Side-chain swaps in a nanobody against a PPOX class F420-dependent oxidoreductase

The site on this PPOX class F420-dependent oxidoreductase from Nitrososphaerota posed a mixed chemical problem. A binder had to cover a greasy helical surface of methionine, leucine and phenylalanine, bordered by basic residues, while also satisfying polar groups on the neighboring strands and loops. All structures and binding effects described here were inferred by computation, not observed.

Target sequence: MVMDSDSLAILEKYKYINLETYKKNGQAVQTPVWFMISDNTILVQTMNTTGKIKRIRNNQKIRIMPCGIRGEPKGEWIEGTAKLADDAKIQEIARLRVKKYGFKAKMLGMFMKKENLAGIIIQI

Starting nanobody sequence: QVQLQESGGGLVQAGGSLRLSCAASGTLSSLSIMGWYRQAPGKEREFVAAITSSGSTLYADSVKGRFTISRDNAKNTVYLQMNSLKPEDTAVYYCAVNDPGPGLTLLISYWGQGTQVTVSS

Predicted structure:
Amino acid sequence: MVMDSDSLAILEKYKYINLETYKKNGQAVQTPVWFMISDNTILVQTMNTTGKIKRIRNNQKIRIMPCGIRGEPKGEWIEGTAKLADDAKIQEIARLRVKKYGFKAKMLGMFMKKENLAGIIIQI
Amino acid sequence: QVQLQESGGGLVQAGGSLRLSCAASGTLSSLSIMGWYRQAPGKEREFVAAITSSGSTLYADSVKGRFTISRDNAKNTVYLQMNSLKPEDTAVYYCAVNDPGPGLTLLISYWGQGTQVTVSS
Repeated sequence: MVMDSDSLAILEKYKYINLETYKKNGQAVQTPVWFMISDNTILVQTMNTTGKIKRIRNNQKIRIMPCGIRGEPKGEWIEGTAKLADDAKIQEIARLRVKKYGFKAKMLGMFMKKENLAGIIIQI
Repeated sequence: QVQLQESGGGLVQAGGSLRLSCAASGTLSSLSIMGWYRQAPGKEREFVAAITSSGSTLYADSVKGRFTISRDNAKNTVYLQMNSLKPEDTAVYYCAVNDPGPGLTLLISYWGQGTQVTVSS
């Protein structure tokens, strides 16, 4: 039996989570992502044109699991909900990503134009 | 899979110059980032420089103005021109390719075996 605060503390040990989102027909799509934890939420930065953004707009139900860089399972699936961040929150998510991942996040920033950014806020 | 091989390391006097090369085998995506890291004895590996396929660059403050990164996309090769070398630049220099995942949500890294650069005072 694991409480939500215990789940967040466990996730802090990992660099990646596998984010499962759903197509309109119910088919699951899993993508390994970097994530940050702030204010008891899980935060993900991505591009606004990705399939996961479209899927979350249609269905906020998601699951996450700590994983290796290619999705190798490192724990149990945790159910949650996702919503899209507003512009102010997207800027905070970008800063937190640099804080956690350092120069790798700065290198990704070389490709990320402000108008193309999206953020995902996950509650578990 | 991407394999990387560095060359061009060696022994040089302080104030001197070296040019490092790194060739990547395999296919690189248009979003690949090629770069250089270094690790001195007893220290953590640190970022040196990176370059995108479009030519955008990023440098560590400690090498800015002295090192120049460049890239030949046709040869899948990255270069590091190191000028005004100091004893503090002594390290094993590693070539890296960082490949973004879908939606730019993470980076997948490939590393070379490293080449020794020794700067004598």

Numbering runs sequentially along each chain and follows no antibody scheme. At the start, the binder's CDR1 and CDR2 lay against the helical surface around target M107, M110 and F111, while CDR3 reached across to target W34, T46 and M47. Each variant carried one swap in the best binder so far, the incumbent, and was compared with it.

T105->S, in CDR3, increased predicted affinity. Threonine had touched target V33 and T46 and shared a backbone hydrogen bond with W34. Serine kept the V33 and W34 interactions and hydrogen-bonded to target T46 and the Q45 backbone, although binder L106 lost touch with target I69. Removing the branching methyl may have eased a tight fit against the strands. This variant became the incumbent.

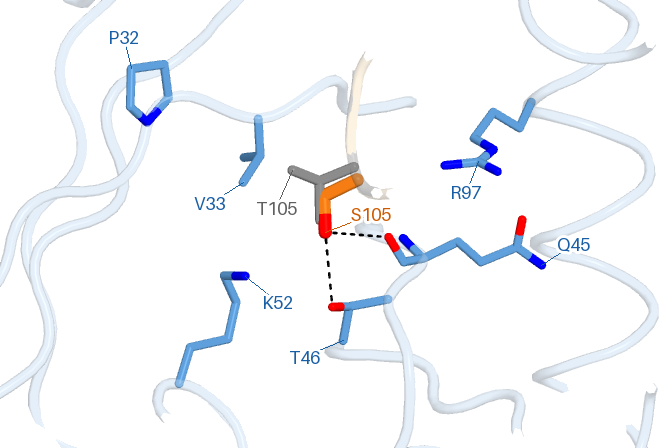
T105->S beside target V33, Q45 and T46, with the old side chain gray, the new one orange and target residues blue. Dashes in these pictures mark polar contacts in a single prediction; a bond that most other predictions lack is treated as absent in the text.

L104->D, also in CDR3, ranked worse. Leucine had nestled among target M47, L108 and M112, its backbone bonded to R97. Aspartate retained only M47 of these, adding a hydrogen bond to target T46 and a salt bridge to K52. Binder G103 also traded its backbone bond with target M47 for one with K52. The new polar interactions apparently could not repay the lost hydrophobic burial.

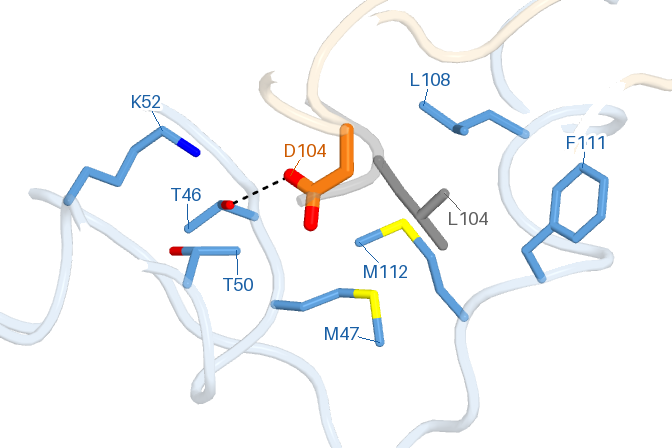
L104->D with target T46, M47, K52, L108 and M112.

L104->E was predicted to diminish binding. Of leucine's target partners, glutamate held only M47, and binder G103 made the same trade. A longer acid thus seemed no answer to a largely nonpolar pocket.

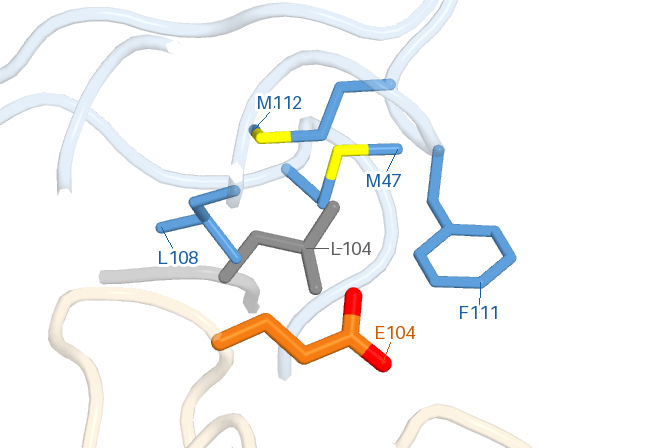
L104->E with target M47, L108, F111 and M112.

With S105->M, predicted affinity decreased sharply. Methionine lay against target Y16, P32, V33 and W34, but serine's hydrogen bonds vanished, as did those from binder G103 to target T46 and M47. The long side chain probably could not fit where serine sat and displaced the loop.

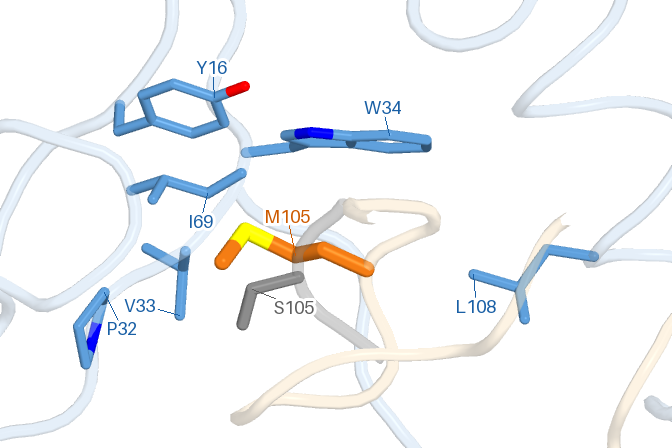
S105->M with target Y16, P32, V33 and W34, the old binder laid onto the new pose.

G103->V, in CDR3, ranked far worse. Glycine's backbone had bonded to target T46 and M47, whereas valine only touched T31. Binder L104 and S105 also lost their respective bonds to target R97 and Q45. Glycine likely allowed a close approach or backbone shape that a branched residue could not adopt.

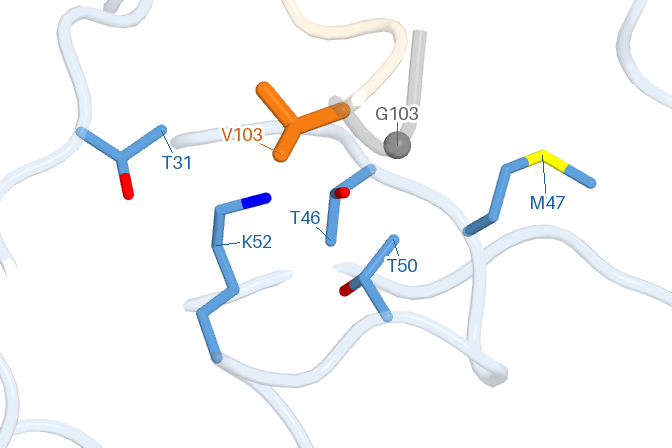
G103->V with target T31, T46 and M47.

S105->A left predicted affinity about the same. Alanine preserved the contact with target V33 and the backbone bond to W34 but gave up the bonds to Q45 and T46, while binder Y110 gained one to target R70. This suggested that small size mattered more here than the hydroxyl, though the new bond may have compensated. The incumbent kept serine.

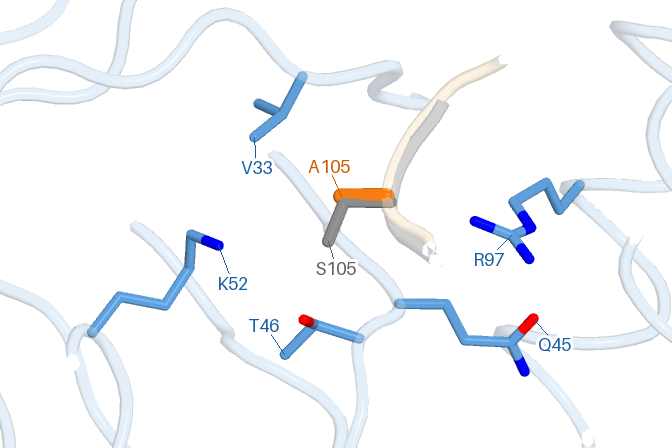
S105->A with target V33, Q45 and T46.

L106->G, in CDR3, was predicted to diminish binding greatly. Leucine had covered target P32, V33 and W34. The variant could not be placed reliably on the target, so its contacts were unknown. Losing that nonpolar cover and loosening the loop were both plausible causes.

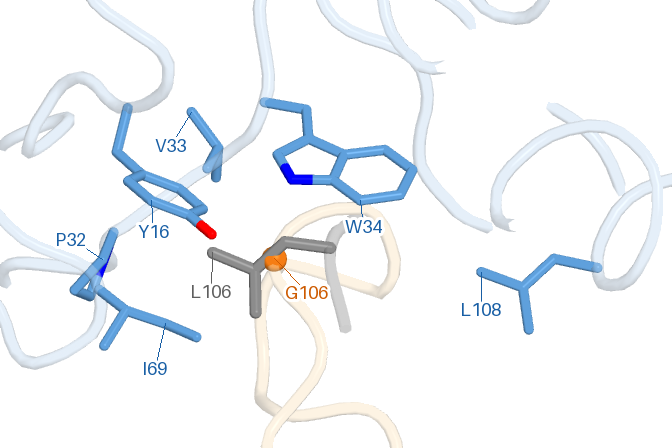
L106->G with target Y16, P32, V33 and W34.

In CDR1, I33->L ranked worse. Isoleucine had rested on target M107 and F111, and leucine kept both while adding M110. The contacts did not explain the decline, though the two isomers might have fitted the helical surface differently.

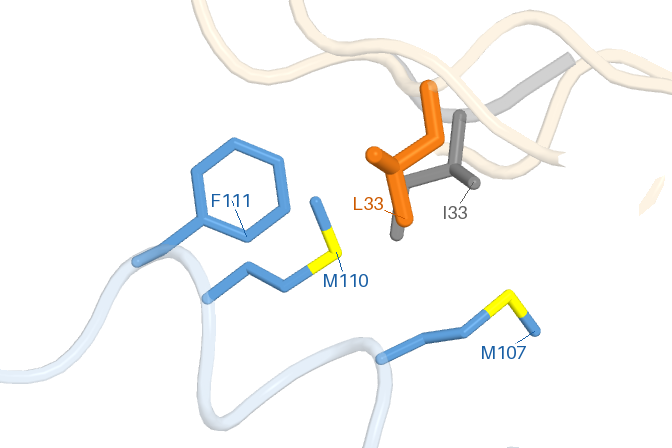
I33->L with target M107, M110 and F111.

Back in CDR3, L104->F was predicted to boost binding greatly. Phenylalanine retained leucine's contacts with target M47, L108 and M112 and the backbone bond to R97, and it also reached F111. Binder P100 gained contact with target F111, and binder framework residue F47 with target M107. The larger aromatic side chain appeared to fill the nonpolar pocket that had suited neither acid. This variant, carrying S105 as well, became the incumbent.

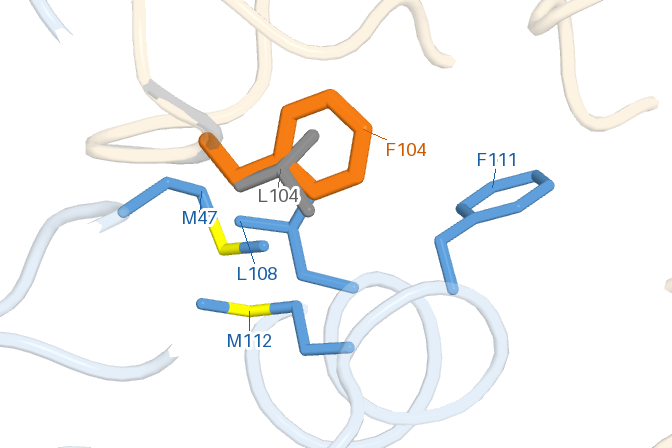
L104->F with target M47, L108, F111 and M112.

N98->F, in CDR3, ranked about level with the incumbent and was not kept. Either side chain touched target M107, and binder S109 lost its hydrogen bond to target K104. The ring found no new partner, which may be why the extra hydrophobic bulk brought no gain.

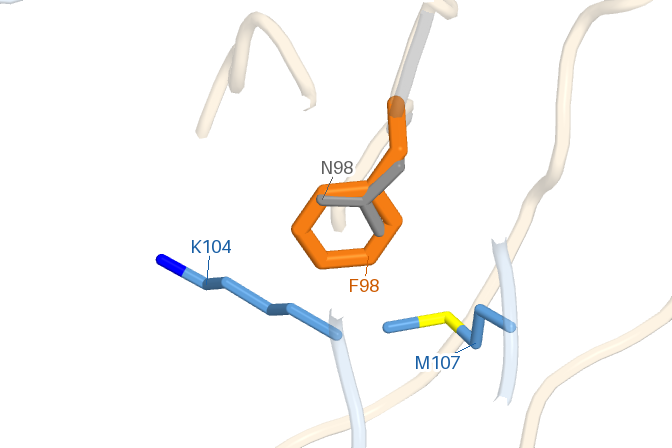
N98->F with target K104 and M107.

The CDR3 swap P102->H decreased predicted affinity. Proline had only grazed target K52, while histidine met T31 and P32 and bonded to K52 through its backbone. These gains did not account for the result. Proline's rigidity may have helped shape the loop.

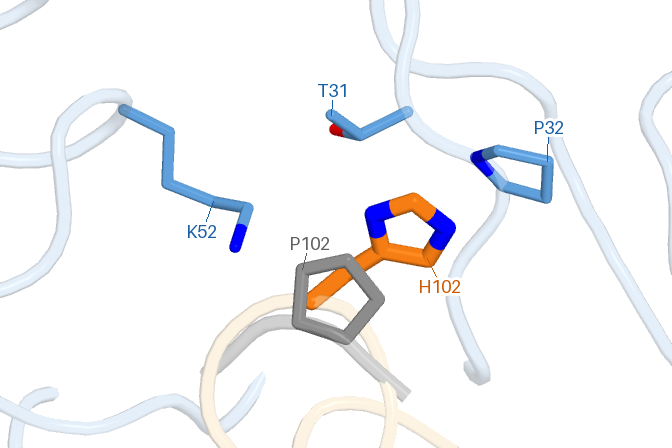
P102->H with target T31, P32 and K52.

L107->V, further along CDR3, ranked worse. The shorter valine still touched target W34, K104 and L108 but no longer reached M107. Binder F47 and A50 also lost target M107, and binder L31 lost target F111. New contacts from binder Y37 and L58 to the helical surface apparently did not make up for leucine's reach.

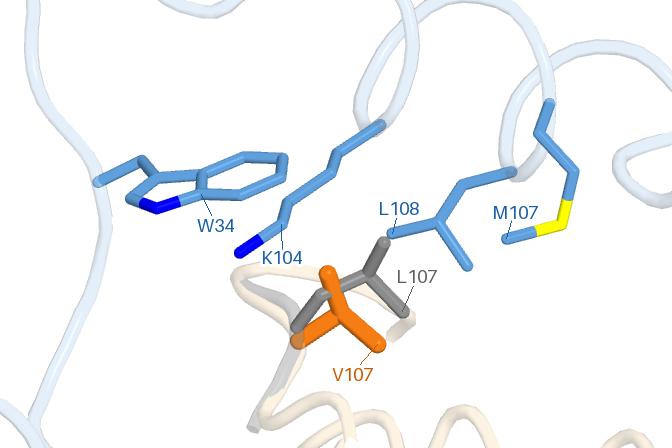
L107->V with target W34, K104, M107 and L108.

In CDR2, S56->K left predicted binding essentially unchanged. Serine had just brushed target M110, and lysine hydrogen-bonded to that residue's backbone. Such a bond at the rim, competing with water, was probably worth little, and the swap was not carried forward.

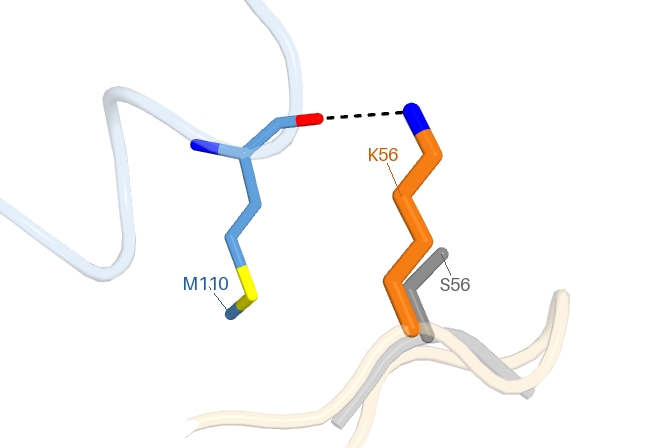
S56->K with target M110.

L58->N, also in CDR2, was predicted to diminish binding. Leucine had leaned on target F103 and K106. Asparagine instead met target M110 and F111, bonding to the M110 backbone. Nearby contacts were reshuffled, with binder F47 losing target F103 and binder A50 moving from target M107 to F111. Leucine may have helped keep this face aligned on the helical surface.

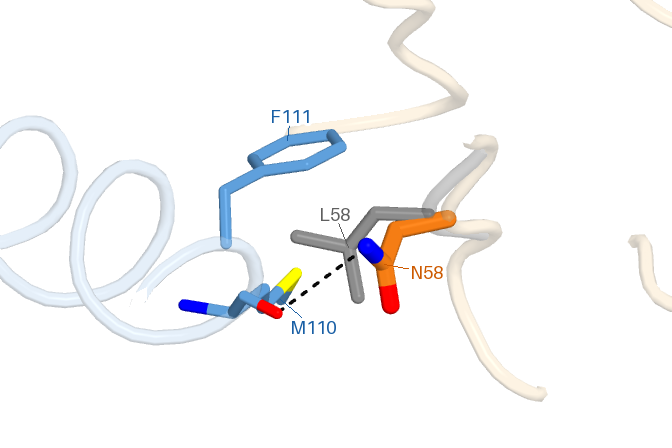
L58->N with target M110 and F111, the old binder laid onto the new pose.

With T52->P in CDR2, predicted affinity decreased. Threonine had touched target M110 and F111, and proline kept only F111. Although binder L58 picked up target M110, binder I33 and F47 lost target M107, and binder L31 lost target F111. Proline's constrained backbone may have disturbed the seating of the surrounding residues.

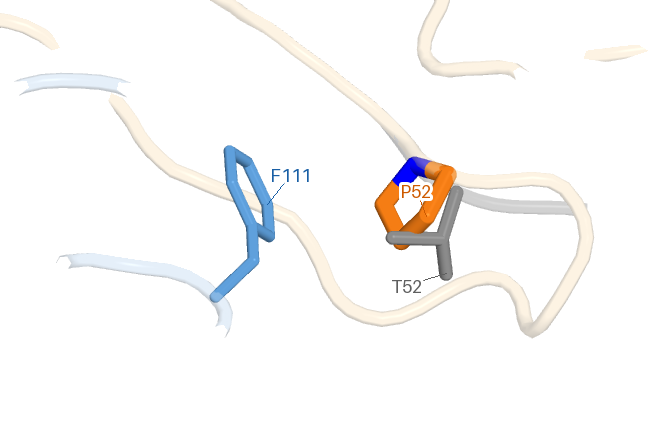
T52->P with target F111, the old binder laid onto the new pose.

The best design overall was T105->S + L104->F. It ranked far better than the starting nanobody, and its interface was predicted with confidence.

Final sequence: QVQLQESGGGLVQAGGSLRLSCAASGTLSSLSIMGWYRQAPGKEREFVAAITSSGSTLYADSVKGRFTISRDNAKNTVYLQMNSLKPEDTAVYYCAVNDPGPGFSLLISYWGQGTQVTVSS

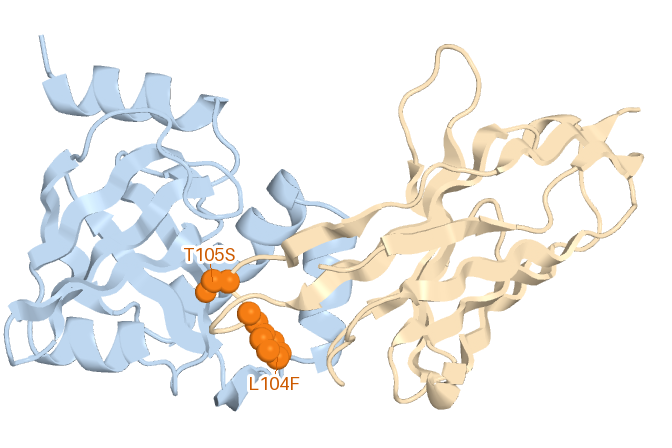
The final complex, with the target pale blue, the binder pale orange and the side chains from T105->S + L104->F as orange spheres.

Taken together, the predictions favored an interface carried by binder CDR3 positions 103 to 107. Glycine suited 103, where the backbone bonded to target T46 and M47. Position 104 did best with an aromatic ring among target M47, L108, F111 and M112, and 105 with a small, unbranched serine or alanine. Leucine was preferred at 106, over target P32, V33 and W34, and at 107, spanning target W34 and M107. In support, the predictions favored keeping binder P102 in the loop and binder I33, T52 and L58 against the helical surface. They disfavored acids at 104, bulk at 103 or 105, shorter side chains at 106 or 107, proline at 52 and a polar amide at 58. An added hydrogen bond or salt bridge was no reliable route to higher predicted affinity, especially when it cost nonpolar packing or the loop's existing backbone bonds.